# Tuning a helical minibinder against FliS

The starting design was a 64-residue minibinder that laid its second and third helices against a largely helical surface of FliS, a flagellar secretion chaperone from Bacillaceae.

Target sequence: MTFLTEEIVQKKTPQQLTALLFEACIGNLEEAVQHIERKQYIKANEKFQRSIDIVERLGAGLNYEAGIIADELDALYNYINNELITANMEKDKQKTLDVLTLIQTLAASWNEALQSQTDKQSQIEKSRTNAYEQHIQYDR

Starting binder sequence: DELEEIQEEIEELLKKVKSPKVRKTLKRMAKILEEEEKRGDPESIEIVIRLGRIVIFLIKMFLN

All structures, and all judgments of whether a mutation strengthened, weakened or preserved binding, came from computation rather than measurement.

On binder helix 3, Ile47, Leu51, Ile54, Leu58 and Phe62 formed a nonpolar stripe running from target Tyr79, past Leu106 and Trp110, to Ser116. Beside it, binder Arg50 and Arg53 paired with target Glu72. Helix 2 lay along target Thr101, Thr105, Ser109 and Glu112. Every mutation below was made in the binder and compared with the running best, initially the starting design.

## Arginines near target Glu72 and Asp98

Arg50His replaced a helix 3 arginine that lay against target Glu72 and Ala75 and formed a salt bridge with the glutamate. In the computational screen, this mutation was predicted to weaken binding greatly. Histidine still touched Ala75, but offered Glu72 a hydrogen bond in place of the salt bridge. A shorter, mostly neutral side chain was probably a poor substitute for arginine beside this carboxylate.

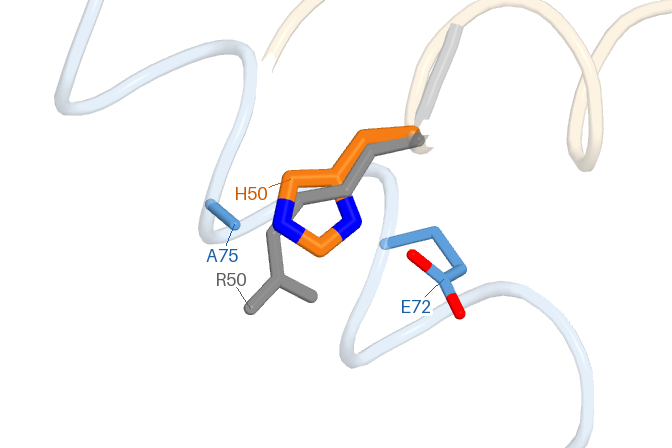
Arg50His beside target Glu72 and Ala75, with the old side chain in gray, the new one in orange and target residues in blue. Here and below, any dashes link polar atoms that lie close in one sampled model; a bond that most other predictions lack is treated as absent in the text.

Arg39Ile changed a helix 2 residue that only grazed target Asp98. Predicted affinity for this variant went down. Isoleucine made no lasting contact with the target. So faint an original contact explained little, although a branched, nonpolar side chain may have been ill suited to this polar edge.

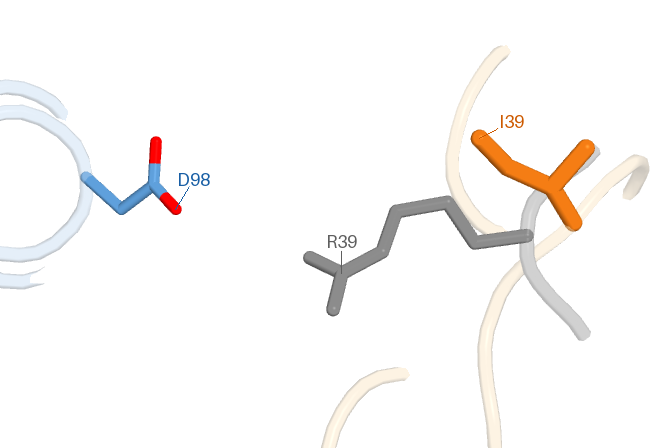
Arg39Ile shown with target Asp98.

## Helix 2 along target Thr101 to Glu112

Ile32Phe put an aromatic ring where isoleucine had rested on target Thr101 and Thr105. The model expected binding to fall sharply. Phenylalanine kept Thr101 but exchanged Thr105 for target Leu102, which binder Ile47 now also touched. The ring may have been too bulky to sit as isoleucine had.

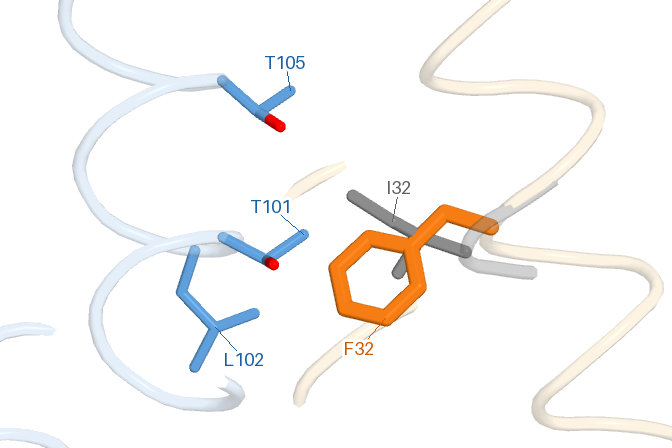
Ile32Phe with target Thr101, Leu102 and Thr105.

Thr25Ile replaced a threonine that touched target Ser109 and hydrogen-bonded to target Glu112. Relative to the running best, the mutation was predicted to benefit binding, and it was carried forward. Isoleucine gave up the hydrogen bond but covered target Ala108 as well as Ser109. Elsewhere, binder Lys21 took over from Val22 against target Glu112, and binder Arg39 formed a salt bridge with target Asp98. Better nonpolar coverage of small target side chains probably outweighed the lost hydrogen bond.

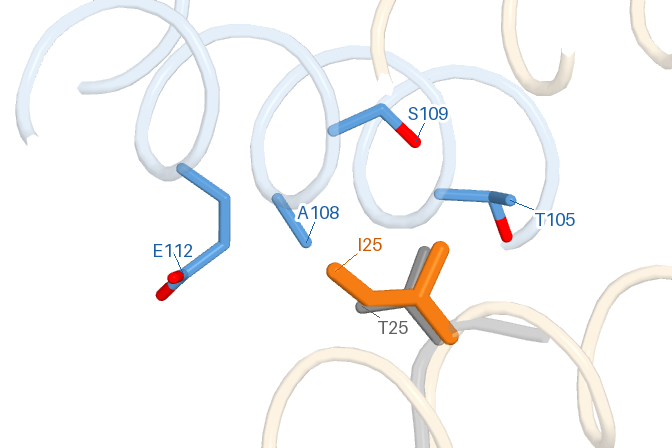
Thr25Ile with target Thr105, Ala108, Ser109 and Glu112.

Lys21Arg altered the lysine that now leaned on target Glu112. The screen predicted essentially unchanged binding, so lysine stayed. Arginine kept the contact and added a salt bridge, while binder Val22 again reached the same glutamate. An ion pair near solvent may gain little, because both charges must give up some water to form it.

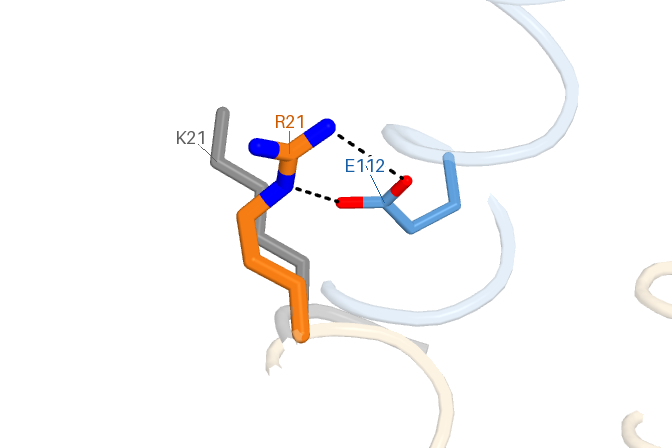
Lys21Arg beside target Glu112.

## Around target Leu102 and Asp98

Leu51Met changed a central helix 3 residue seated against target Leu102, Thr105 and Leu106. The variant's predicted affinity dropped. Methionine retained those neighbors and reached target Leu76, while binder Ile32 gained target Leu102 and binder Met61 gained target Gln117. The added contacts did not explain the decline, though the cost of ordering a more flexible side chain may have contributed.

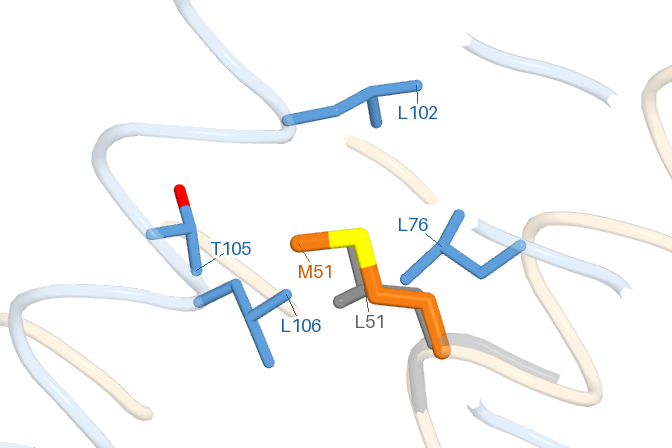
Leu51Met among target Leu76, Leu102, Thr105 and Leu106.

Ile32Lys introduced a positive charge at the helix 2 position facing target Thr101 and Thr105. Binding was expected to fall. Lysine only brushed target Asp98, Thr101 and Leu102. It apparently surrendered the compact packing of isoleucine without securing a salt bridge in return.

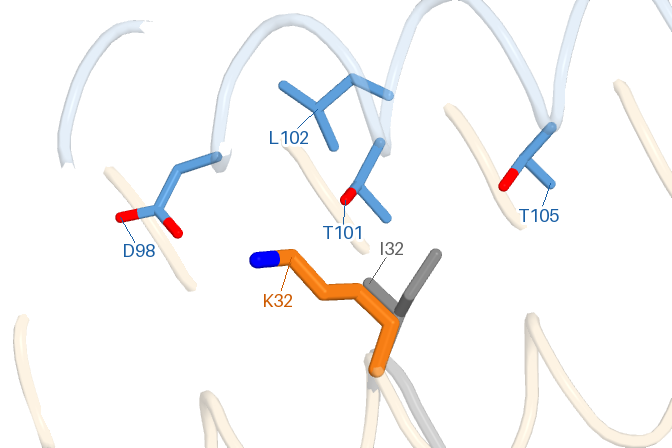
Ile32Lys with target Asp98, Thr101, Leu102 and Thr105.

Arg39Asn substituted a short, neutral amide for the arginine that by now formed a salt bridge with target Asp98. The mutation was computed to be roughly neutral for binding, and the running best was retained. Asparagine had no persistent target contact, which suggested that the bridge was dispensable. The earlier penalty for isoleucine therefore probably reflected its shape or nonpolar character more than the missing charge, although the two variants had different backgrounds.

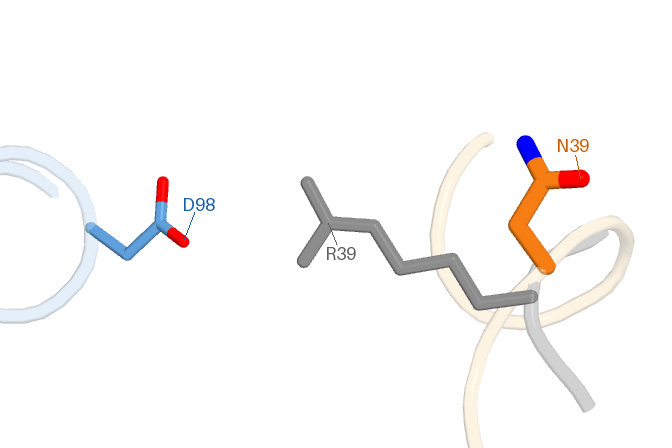
Arg39Asn shown with target Asp98.

## The patch at target Ala108 and Ser109

Ile25Tyr placed a large phenolic side chain where isoleucine covered target Ala108 and Ser109. The screen predicted much weaker binding. The variant could not be placed on the target with confidence, so its contacts could not be interpreted. One possibility was that the ring needed more room than the closely apposed helices allowed.

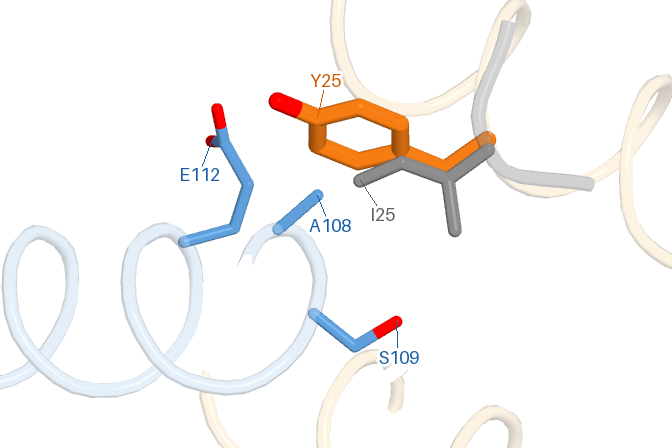
Ile25Tyr with target Ala108, Ser109 and Glu112.

Ile25Ala trimmed the same side chain over target Ala108 and Ser109 to a methyl group. Predicted affinity went down steeply. Alanine lost Ala108 and scarcely reached Ser109. Taken together, threonine, isoleucine, tyrosine and alanine suggested a preference for a medium-sized nonpolar residue, long enough to span the gap without crowding it.

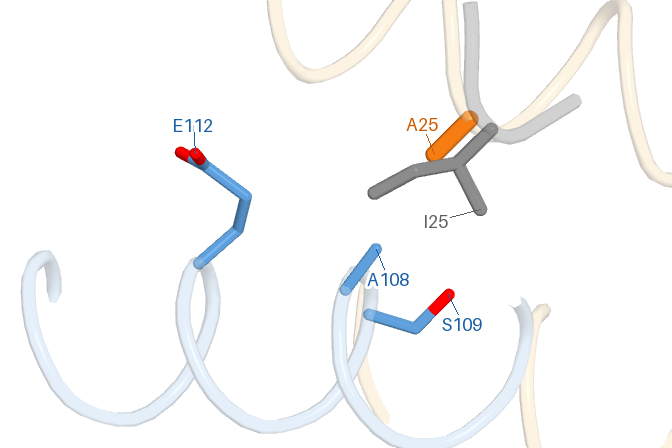
Ile25Ala with target Ala108, Ser109 and Glu112.

## The face of helix 3

Ile47Phe enlarged a residue nestled against target Leu76 and Tyr79 in the running best. The model expected a large fall in binding. Phenylalanine kept both neighbors and added target Ala75, and binder Leu51 also reached target Leu76. However, binder Arg50 lost its packing against target Glu72. Accommodating the ring may have disturbed the arginine one helical turn away.

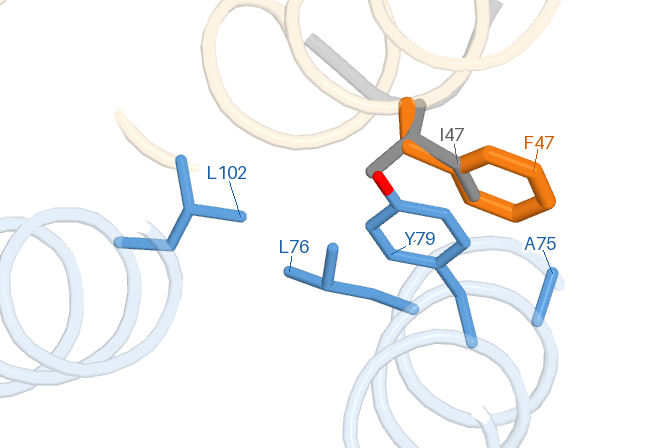
Ile47Phe with target Ala75, Leu76, Tyr79 and Leu102.

Arg53Glu reversed the charge of a residue that formed a salt bridge with target Glu72. Against the running best, it was predicted to be strongly detrimental to binding. The new carboxylate sat close to that of Glu72, so attraction had presumably become repulsion. As with Arg50His, the result pointed to a preference for positive charge here.

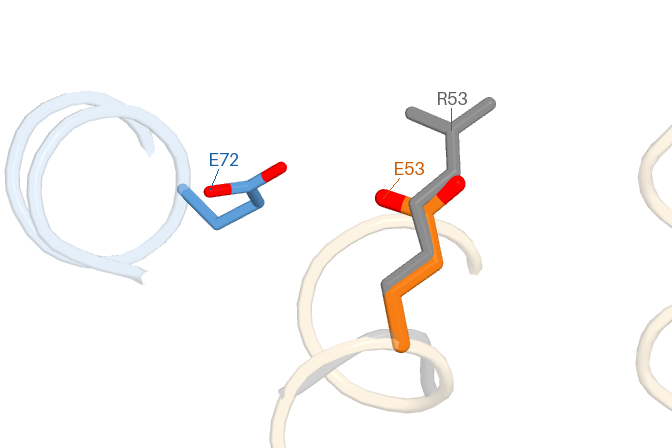
Arg53Glu beside target Glu72.

Leu58Thr shortened a side chain that lay against target Ser109, Trp110 and Ala113. In the screen, the mutation was predicted to weaken binding severely. Threonine still touched Ser109 and Trp110 but no longer reached Ala113. Farther away, binder Arg39 lost its bridge to target Asp98, and binder Arg50 its packing on target Glu72. The smaller, more polar residue probably underfilled this site and may have shifted the seating of the binder.

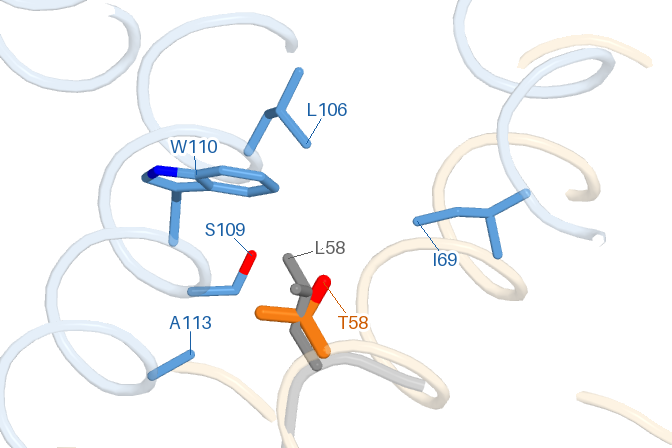
Leu58Thr with target Ile69, Leu106, Ser109, Trp110 and Ala113.

## The flank of helix 2 and the tip of helix 3

Ile32Ser put a small hydroxyl-bearing residue in place of the isoleucine on target Thr101 and Thr105. Predicted affinity decreased. Serine held no stable contact with the target. Since phenylalanine and lysine had also fared worse, this position seemed to suit a compact aliphatic group, perhaps because it could meet the methyl groups of the threonines.

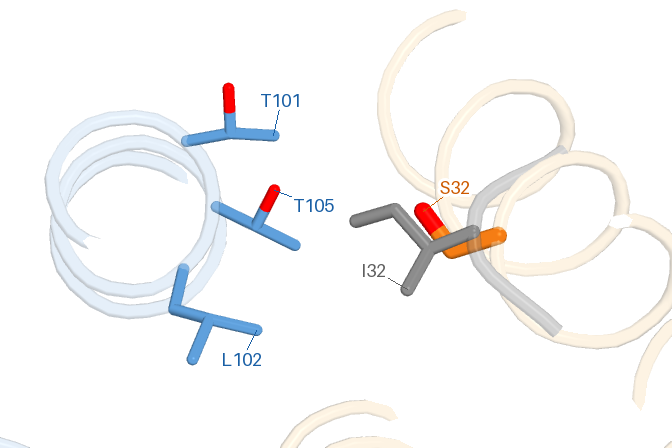
Ile32Ser with target Thr101, Leu102 and Thr105.

Phe62Ile replaced the aromatic ring near the binder's C terminus, which in the running best touched target Ala113 and Ser116. The model expected binding to rise, and this variant became the running best. Isoleucine preserved both contacts and added target Glu112. Binder Val22 also returned to that glutamate, and binder Met61 gained a backbone hydrogen bond to target Lys120. The smaller side chain may have let the end of the helix settle closer to the target.

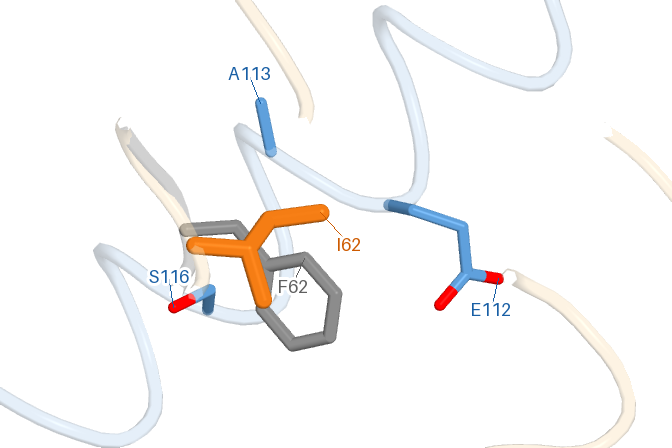
Phe62Ile with target Glu112, Ala113 and Ser116.

Glu35Lys reversed the charge of a helix 2 residue with no sustained target contact. Relative to the running best, it was predicted to be about neutral for binding and was not adopted. Lysine did form a salt bridge with target Asp98. In keeping with Arg39Asn, pairing with this aspartate appeared to contribute little.

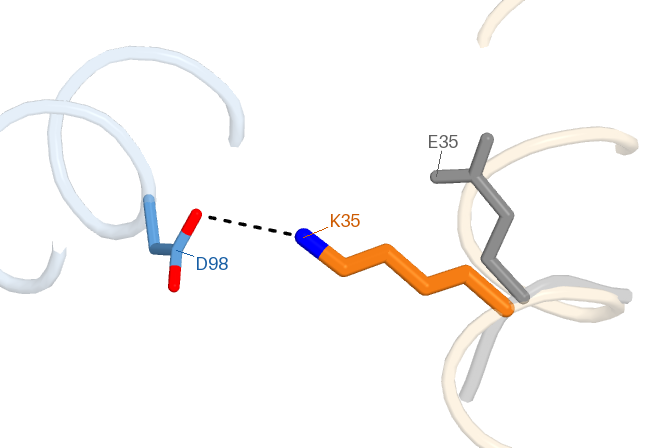
Glu35Lys beside target Asp98.

## The interface as a whole

The best design overall carried Thr25Ile and Phe62Ile. It was predicted to bind far better than the starting design, and its interface was modelled with confidence.

Final binder sequence: DELEEIQEEIEELLKKVKSPKVRKILKRMAKILEEEEKRGDPESIEIVIRLGRIVIFLIKMILN

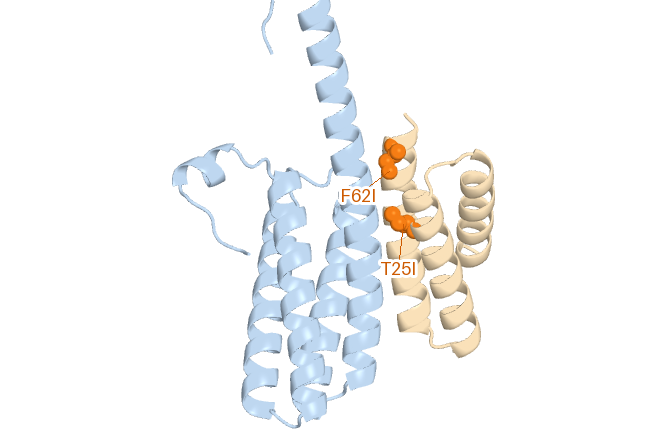
The final complex, with the target in pale blue, the binder in pale orange and the side chains that differ from the start as orange spheres.

The predictions favored a binder that met FliS with medium-sized, branched aliphatic side chains. On helix 3, these were Ile47 against target Tyr79, Leu51 against target Leu102 and Leu106, Leu58 against target Trp110 and Ala113, and Ile62 against target Glu112, Ala113 and Ser116. On helix 2, they were Ile25 over target Ala108 and Ser109, and Ile32 over target Thr101 and Thr105. Binder Ile54 and Phe57 also covered target Ile69, but were never varied.

Charge mattered most at target Glu72, where the predictions favored keeping binder Arg50 and Arg53. Salt bridges to target Asp98 or Glu112 made little predicted difference. The binder substitutions to avoid were aromatic rings at positions 25, 32 and 47, small or polar residues at 25, 32 and 58, methionine at 51, isoleucine at 39, and loss of positive charge at 50 or 53. Across this surface, predicted binding followed the fit of each side chain more closely than the addition of new contacts.